# Interface swaps in a minibinder against ribosomal protein uL6

The target is large ribosomal subunit protein uL6 from Pseudomonadota.

Target sequence: MSRIAKYPVVVPSGVEVTITSDNIRVKGPLGELNQPLSGDVAIKHEDGKLTFAKTNDTRHAQAMSGTIRALVNNMVIGVSKGFERRLTLVGVGYRAQVQGTNLKLELGFSHDVVHPLPAGIKAECPSQTEIVIKGFDKQAVGQVAAKIRGYRPPEPYKGKGVRYADEHVVIKEVKKK

Starting minibinder: HHHWSEEEERIREYLLDRIYDLVIKYPDVLVDQQIHLDPHAIAKMNHEQLRVILRKYRAIVREYKRREGLPPEDEDEDQ

Folding the sequences together gives this model.
Amino acid sequence: MSRIAKYPVVVPSGVEVTITSDNIRVKGPLGELNQPLSGDVAIKHEDGKLTFAKTNDTRHAQAMSGTIRALVNNMVIGVSKGFERRLTLVGVGYRAQVQGTNLKLELGFSHDVVHPLPAGIKAECPSQTEIVIKGFDKQAVGQVAAKIRGYRPPEPYKGKGVRYADEHVVIKEVKKK
Amino acid sequence: HHHWSEEEERIREYLLDRIYDLVIKYPDVLVDQQIHLDPHAIAKMNHEQLRVILRKYRAIVREYKRREGLPPEDEDEDQ
């Protein structure tokens, strides 16, 4: 059973971490991210690892220690290795194409959809029906992917639309007579 | 400065405990959807708003377990 049980965050070479009383800054080859801190979580940087501890016995502090760890872990991964989200297009004539800093989508509307990519986000189209969204900010990658899917989500009869590559799409059966 | 009735506070505390149970157990799964549990924001939420959050978090955890092939645990039920 896969569980998230790792308490320290390993800081790889090439990633710089700066901790102050109200912020943790994580800088790596792909970018730089910041996470505001409150007094409920203490962070220590020792031996290439970050450890996270609650500063009081409240349920809030316990929840925040795990949440801040999860955010910082994502920041470390993002600025070092990056994140990606994959989408597929299902439908006759549905196509995706990267045009400079824009993603162009042909989704059967009367007009093409042109989605400007925010700074730090890159799109690739390995085929006309596949989109890979990449970036160092996991939340930004997820938001862009969700917006692109939202232009035409999968419909329940033929599954036509934009879907995540790992998405489970339920198709309704058409009953005879 | 909200002053909740005794019954409202009891219900709010129950719902917050259920939310905290999930966040503590699944922080990596819930991190992108969390309100960061800001005490000032929480202090302004009534029990109906907390139920919406709890329902959302339960749905996210169920989908995570489905994708990972994990068996469903005994489901917590609202009271």
């Amino acid at each position: 059973m896969s569980r998230i049980a790792k308490y320290p965050v390993v800081v790889p070479s090439g990633v710089e971490v700066t901790i102050t009383s109200d912020n943790i800054r994580v800088k790596g080859p792909l970018g730089e991210l910041n996470q505001p801190l409150s007094g409920d979580v203490a962070i220590k940087h020792e031996d290439g690892k970050l450890t996270f501890a609650k500063t009081n016995d409240t349920r809030h502090a316990q929840a925040m220690s795990g949440t801040i760890r999860a955010l910082v872990n994502n920041m470390v991964i993002g600025v070092s290795k990056g994140f990606e989200r994959r989408l597929t297009l299902v439908g006759v004539g549905y196509r995706a194409q990267v045009q400079g800093t824009n993603l162009k989508l042909e989704l059967g509307f009367s007009h093409d959809v042109v989605h400007p990519l925010p700074a730090g986000i890159k799109a690739e189209c390995p085929s006309q029906t596949e989109i890979v969204i990449k970036g160092f900010d996991k939340q930004a990658v997820g938001q862009v992917a969700a917006k692109i899917r939202g232009y035409r989500p999968p419909e329940p009869y033929k599954g036509k639309g934009v879907r995540y590559a790992d998405e489970h799409v339920v198709i309704k059966e058409v009953k005879k007579k | 400065h909200h002053h909740w009735s005794e019954e409202e506070e009891r219900i709010r505390e129950y719902l917050l405990d259920r939310i905290y149970d999930l966040v503590i157990k699944y922080p990596d799964v819930l991190v992108d959807q969390q309100i960061h549990l800001d005490p000032h924001a929480i202090a302004k939420m009534n029990h109906e708003q907390l139920r919406v959050i709890l329902r959302k978090y339960r749905a996210i955890v169920r989908e995570y377990k489905r994708r990972e092939g994990l068996p469903p645990e005994d489901e917590d039920e609202d009271q």

All structures and binding effects described here are inferred by computation, and none has been measured.

## 1. I24Q/E73Q

If I24Q/E73Q is made, the binder is predicted to bind worse than the starting design, which remains the running best. In the binder's first helix, Gln24 meets target Gln62 and Ala63 as Ile24 does, but brings a polar amide to a contact made by hydrocarbon. Binder loop position 73 has no lasting contact in either form. Target Arg59 also changes salt-bridge partners, losing binder Asp21 and gaining Glu13.

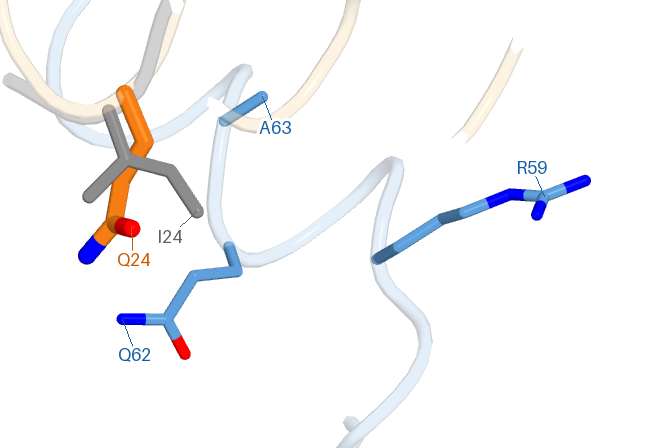
I24Q near target Arg59, Gln62 and Ala63, with the old side chain gray, the new one orange and target residues blue. In every panel, a dashed line is a polar contact in that particular model; the text goes by what most predictions agree on, which may be fewer bonds.

## 2. I24Q

The predicted affinity of the I24Q mutant, set against the running best, comes out behind, so the swap is dropped. Binder Gln24 again lies against target Gln62 and Ala63, but the binder moves and its Asp28 loses a salt bridge to target Arg69. This swap is harmful by itself, probably because the methyl group of target Ala63 suits a nonpolar partner.

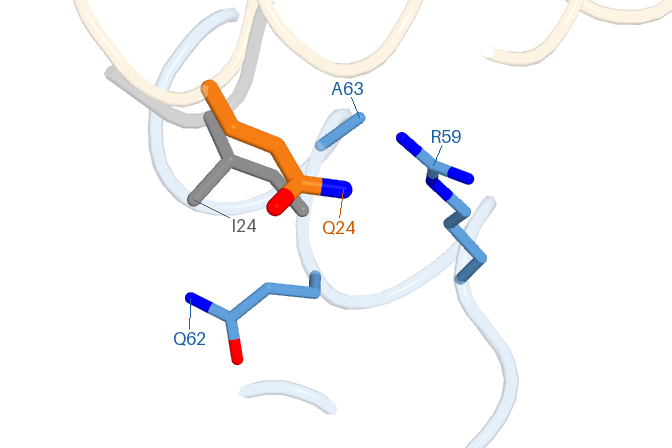
I24Q beside target Arg59, Gln62 and Ala63.

## 3. Q34Y

Once Q34Y is introduced, the binder is expected to hold the target more tightly, and this mutant becomes the running best. In the binder's second helix, Gln34 only grazes target Thr67, whereas Tyr34 rests against target Gln139 and Gly142. A flat ring plausibly fits the surface that a glycine leaves open. Binder Pro39 also gains contact with target Ala63 and Met64, which may contribute.

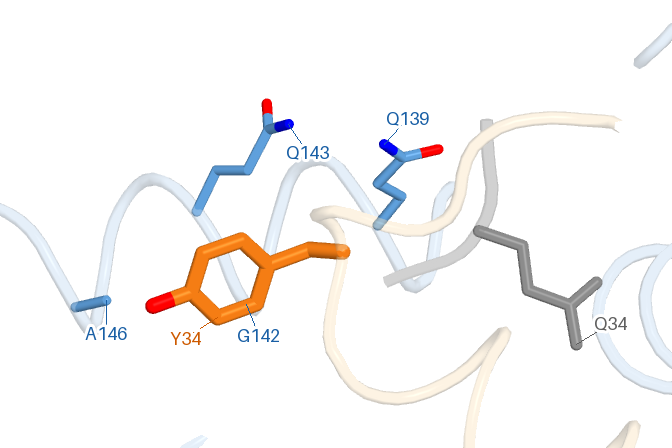
Q34Y with target Gln139, Gly142, Gln143 and Ala146, the old binder overlaid on the new pose.

## 4. P39L/H40L

With P39L/H40L, the binder is predicted to bind about equally well, and the running best stands. In the second helix, Leu39 keeps the proline's contacts with target Ala63 and Met64 but leaves Thr67. Binder position 40 trades a backbone hydrogen bond with target His60 for a nonpolar contact with Met64. These gains and losses may roughly cancel.

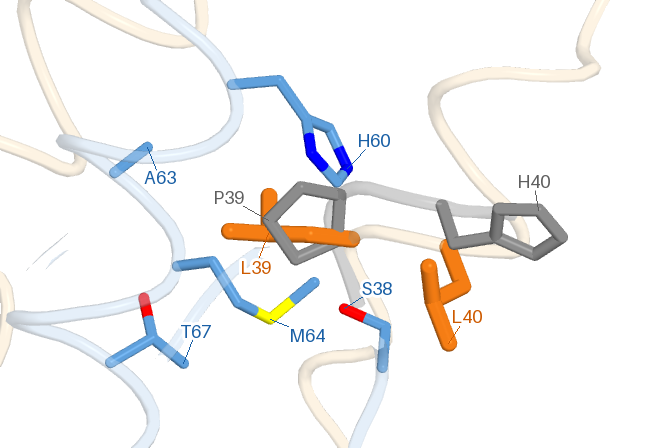
P39L/H40L among target Ser38, His60, Ala63, Met64 and Thr67.

## 5. P27L

The computed affinity of P27L falls behind that of the running best, so the proline stays. Pro27, in the loop after the binder's first helix, sits against target Gly66. Leu27 also reaches target Thr67, but the binder is displaced: its Val31 leaves target Leu71, and its Asp32 loses a salt bridge to target Lys138. The compact, rigid proline probably helps seat the loop close to the target helix.

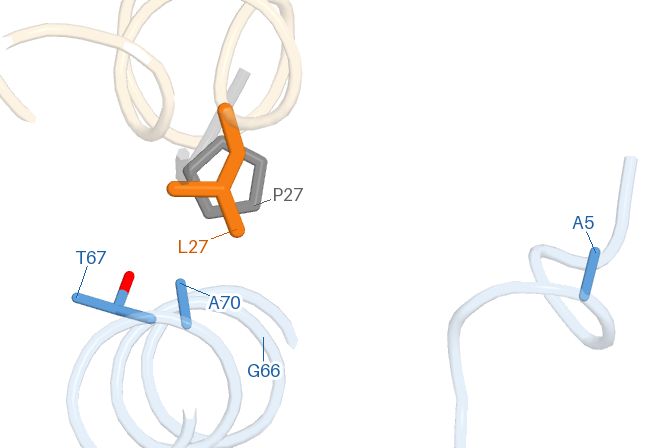
P27L near target Ala5, Gly66, Thr67 and Ala70.

## 6. D17W/Y64W

Once D17W/Y64W is introduced, the modelled binder holds the target more loosely, and neither swap is kept. In the first helix, Trp17 leans on target Arg59 but cannot replace the salt bridge made by Asp17. Binder position 64, in the third helix, has no stable target contact before or after. The binder shifts, drawing its Pro39 away from target Ala63 and Met64. The lost charge pair is a likely cause, though an indirect effect of Y64W is possible.

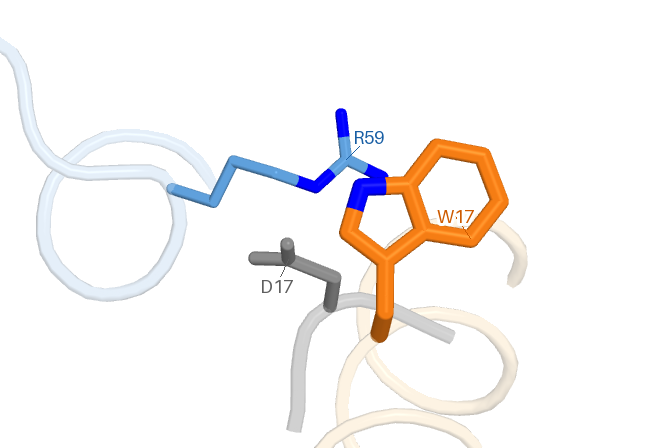
D17W beside target Arg59.

## 7. H36F/P39L

If H36F/P39L is made, the binder is predicted to bind better, and both second-helix swaps join the running best. Binder His36 only brushes target Thr67, while the more hydrophobic Phe36 settles against it. Binder Leu39 covers target Ala63 and Met64, and binder Tyr20 gains a hydrogen bond to target His60. The phenylalanine may take over the threonine contact that position 39 gives up, but neither swap is tested alone.

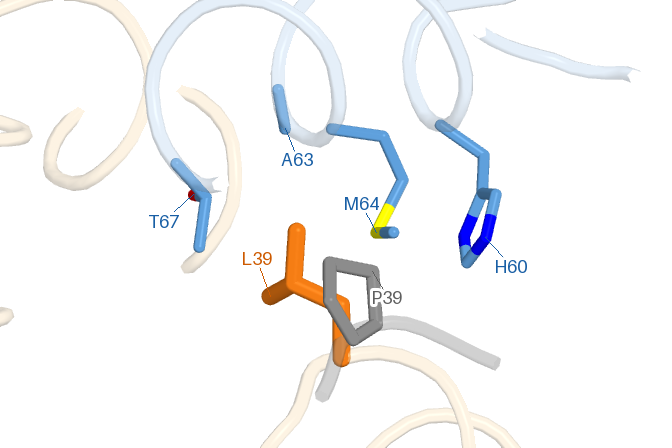
P39L with target His60, Ala63, Met64 and Thr67.

## 8. Y34L/L39E

Set against the running best, Y34L/L39E comes out behind in predicted affinity and is discarded. Binder Leu34 loses the tyrosine's backbone hydrogen bond with target Gln139 and its contact with Gly142. As the binder shifts, its Glu39 lies against target His60 and near target Asp40, leaving Ala63 and Met64. Charge repulsion and lost nonpolar contact could both contribute.

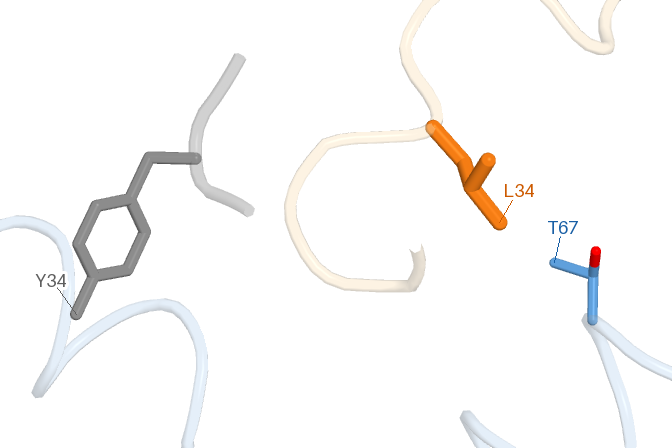
Y34L with target Thr67, the old binder overlaid on the new pose.

## 9. D32Q/L39H

With D32Q/L39H in place, the binder is expected to hold the target far more loosely, so the running best is unchanged. Binder loop residue Asp32 forms a salt bridge with target Lys138 and a hydrogen bond with Asn74, and neutral Gln32 keeps neither. Binder His39 meets target His60 in place of Ala63 and Met64, and the binding position changes. Losing polar and nonpolar anchors together may explain the large drop.

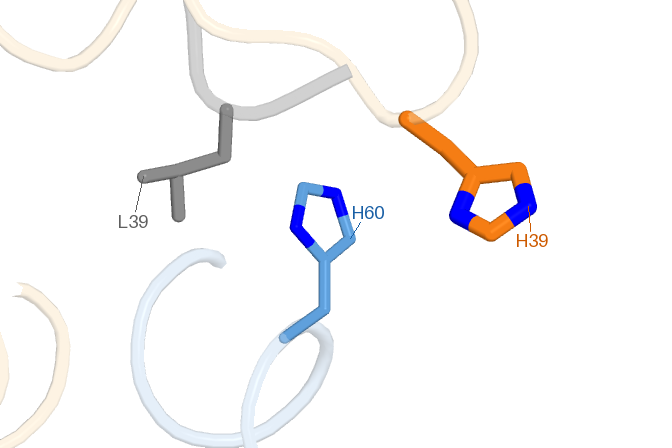
L39H with target His60, the old binder overlaid on the new pose.

## 10. D28L/V31M

If D28L/V31M is made, predicted binding is far worse, and both loop swaps are dropped. Binder Leu28 touches target Tyr7 but forfeits the aspartate's salt bridge to Arg69. Binder Val31 spans target Thr67, Ala70 and Leu71, whereas the longer, flexible Met31 keeps only Ala70. The binder moves, parting its Pro27 from target Gly66 and its Asp32 from target Lys138. Together, the swaps appear to unseat the loop.

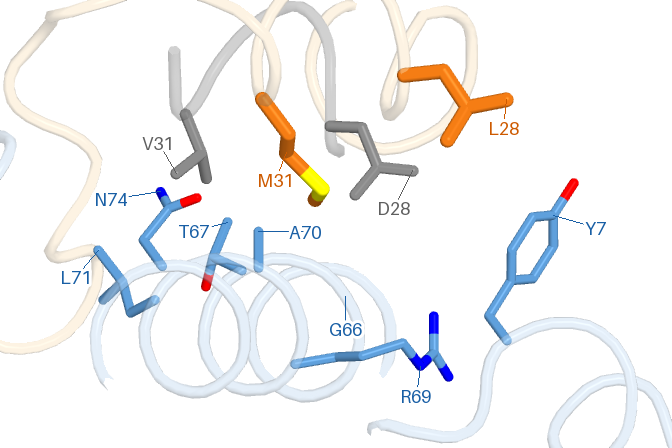
D28L/V31M among target residues including Tyr7, Thr67, Arg69, Ala70 and Leu71.

## 11. Y34G/H40D

The computed affinity of Y34G/H40D comes out about even with the running best, which is retained. Binder Gly34 gives up the contacts with target Gln139 and Gly142. Binder Asp40, replacing a loosely engaged histidine, hydrogen-bonds to target His60 but approaches the like charge of the target's own Asp40. The new bond may offset these costs, or the tyrosine may matter less in this background.

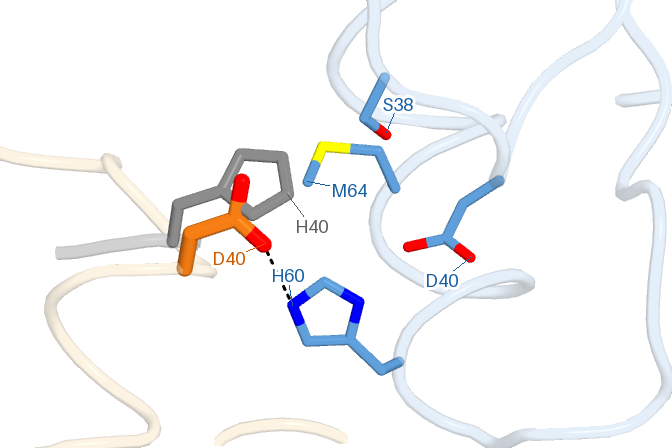
H40D near target Ser38, Asp40, His60 and Met64.

## 12. H40L/A43K

Once H40L/A43K is introduced, the binder is predicted to hold the target more tightly, giving a new running best. In the second helix, Leu40 lies against target Met64, which His40 only skims, and Lys43 reaches target His60, where Ala43 has no lasting contact. The binder resettles, with its Gln33 hydrogen-bonding to target Gln35 and Gln139.

These additions apparently outweigh the lost links from binder Tyr20, Asp32 and Tyr34 to target His60 (the hydrogen bond), Lys138 and Gly142, respectively. Neither swap can be credited alone.

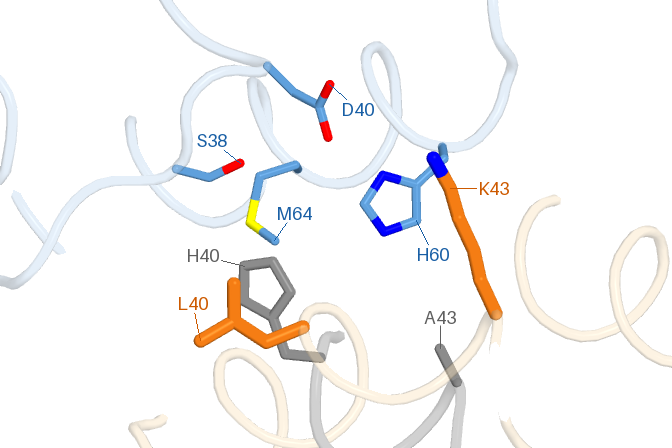
H40L/A43K near target Ser38, Asp40, His60 and Met64.

## 13. Q33H/L39F

If Q33H/L39F is made, the binder is expected to bind worse, and the pair is not carried forward. Binder His33 loses the glutamine's hydrogen bonds with target Gln35 and Gln139. Binder Phe39 contacts target His60, Ala63 and Met64, but lacks the leucine's backbone hydrogen bond with His60 and its contact with Thr67. Binder Phe36 also leaves target Pro36. The return of binder Asp32's salt bridge to target Lys138 seems insufficient to compensate.

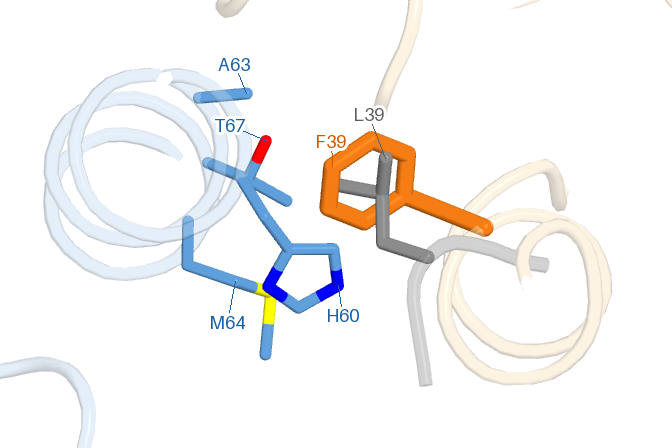
L39F with target His60, Ala63, Met64 and Thr67.

## 14. L30A

The predicted affinity of L30A trails the running best, so the leucine stays. Binder loop residue Leu30 makes only glancing contact with target Thr67, and Ala30 has no stable contact. Binder Arg67 moves away from target Arg85, which should if anything ease repulsion. The contacts do not explain this result.

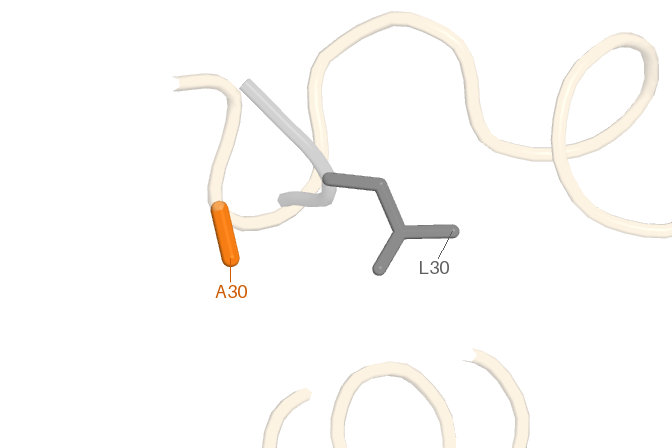
L30A, with no target residue near enough to be drawn.

## 15. D21K/L39Y

With D21K/L39Y in place, the modelled binder holds the target far more loosely, and the mutant is discarded. In the first helix, Lys21 reverses the charge of Asp21 and loses its salt bridge to target Arg59. The bulkier binder Tyr39 touches target His60 and Met64 but not Thr67. The binder shifts, and its Gln33 loses the hydrogen bonds with target Gln35 and Gln139. New salt bridges, from binder Glu13 to target Arg59 and binder Asp32 to target Lys138, apparently cannot make up the difference.

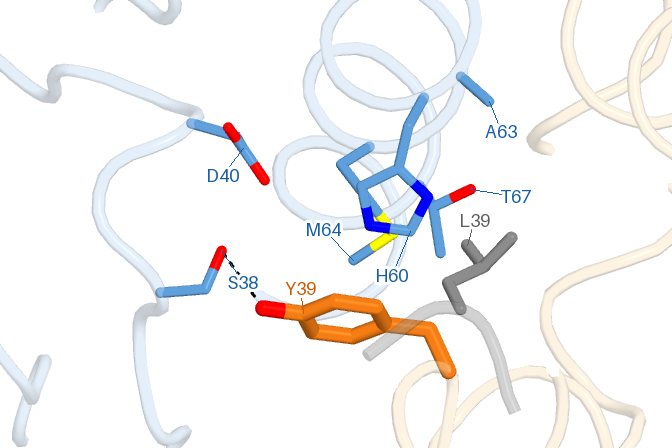
L39Y among target residues including His60, Ala63, Met64 and Thr67.

## Final design

The overall best is mutant 12, which carries Q34Y/H36F/P39L/H40L/A43K. It is predicted to bind far better than the starting design, with a confidently modelled interface.

Final sequence: HHHWSEEEERIREYLLDRIYDLVIKYPDVLVDQYIFLDLLAIKKMNHEQLRVILRKYRAIVREYKRREGLPPEDEDEDQ

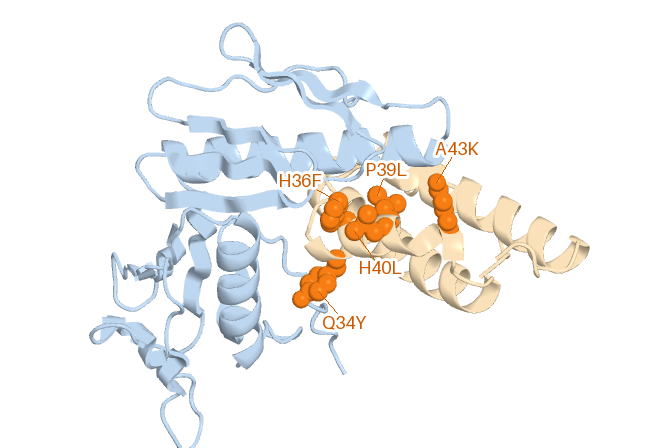
The final complex, with the target pale blue, the binder pale orange and side chains that differ from the start as orange spheres.

## What the target wants from a binder

The predictions favor largely nonpolar coverage of the target's helical surface from His60 to Leu71. Binder Tyr20, Val23 and Ile24 gather around target Ala63, while compact Pro27 meets target Gly66 and Val31 meets target Ala70 and Leu71. In the second helix, aromatic Phe36 and aliphatic Leu39 and Leu40 surround target Met64, with the phenylalanine also reaching target Pro36, Ile68 and Leu71.

At the edges, the models favor acidic side chains at binder positions 17 and 21 for target Arg59, a hydrogen-bonding glutamine at 33 for target Gln35 and Gln139, and possibly a long side chain at 43 for target His60. Binder Tyr34 helps when introduced, but has no steady target contact in the final model.

The predictions disfavor glutamine at binder position 24, leucine at 27 and alanine at 30, each tested alone. They also disfavor removing the binder's aspartates at 17, 21, 28 or 32, and placing a charged or aromatic residue at 39, although that evidence comes entirely from paired swaps.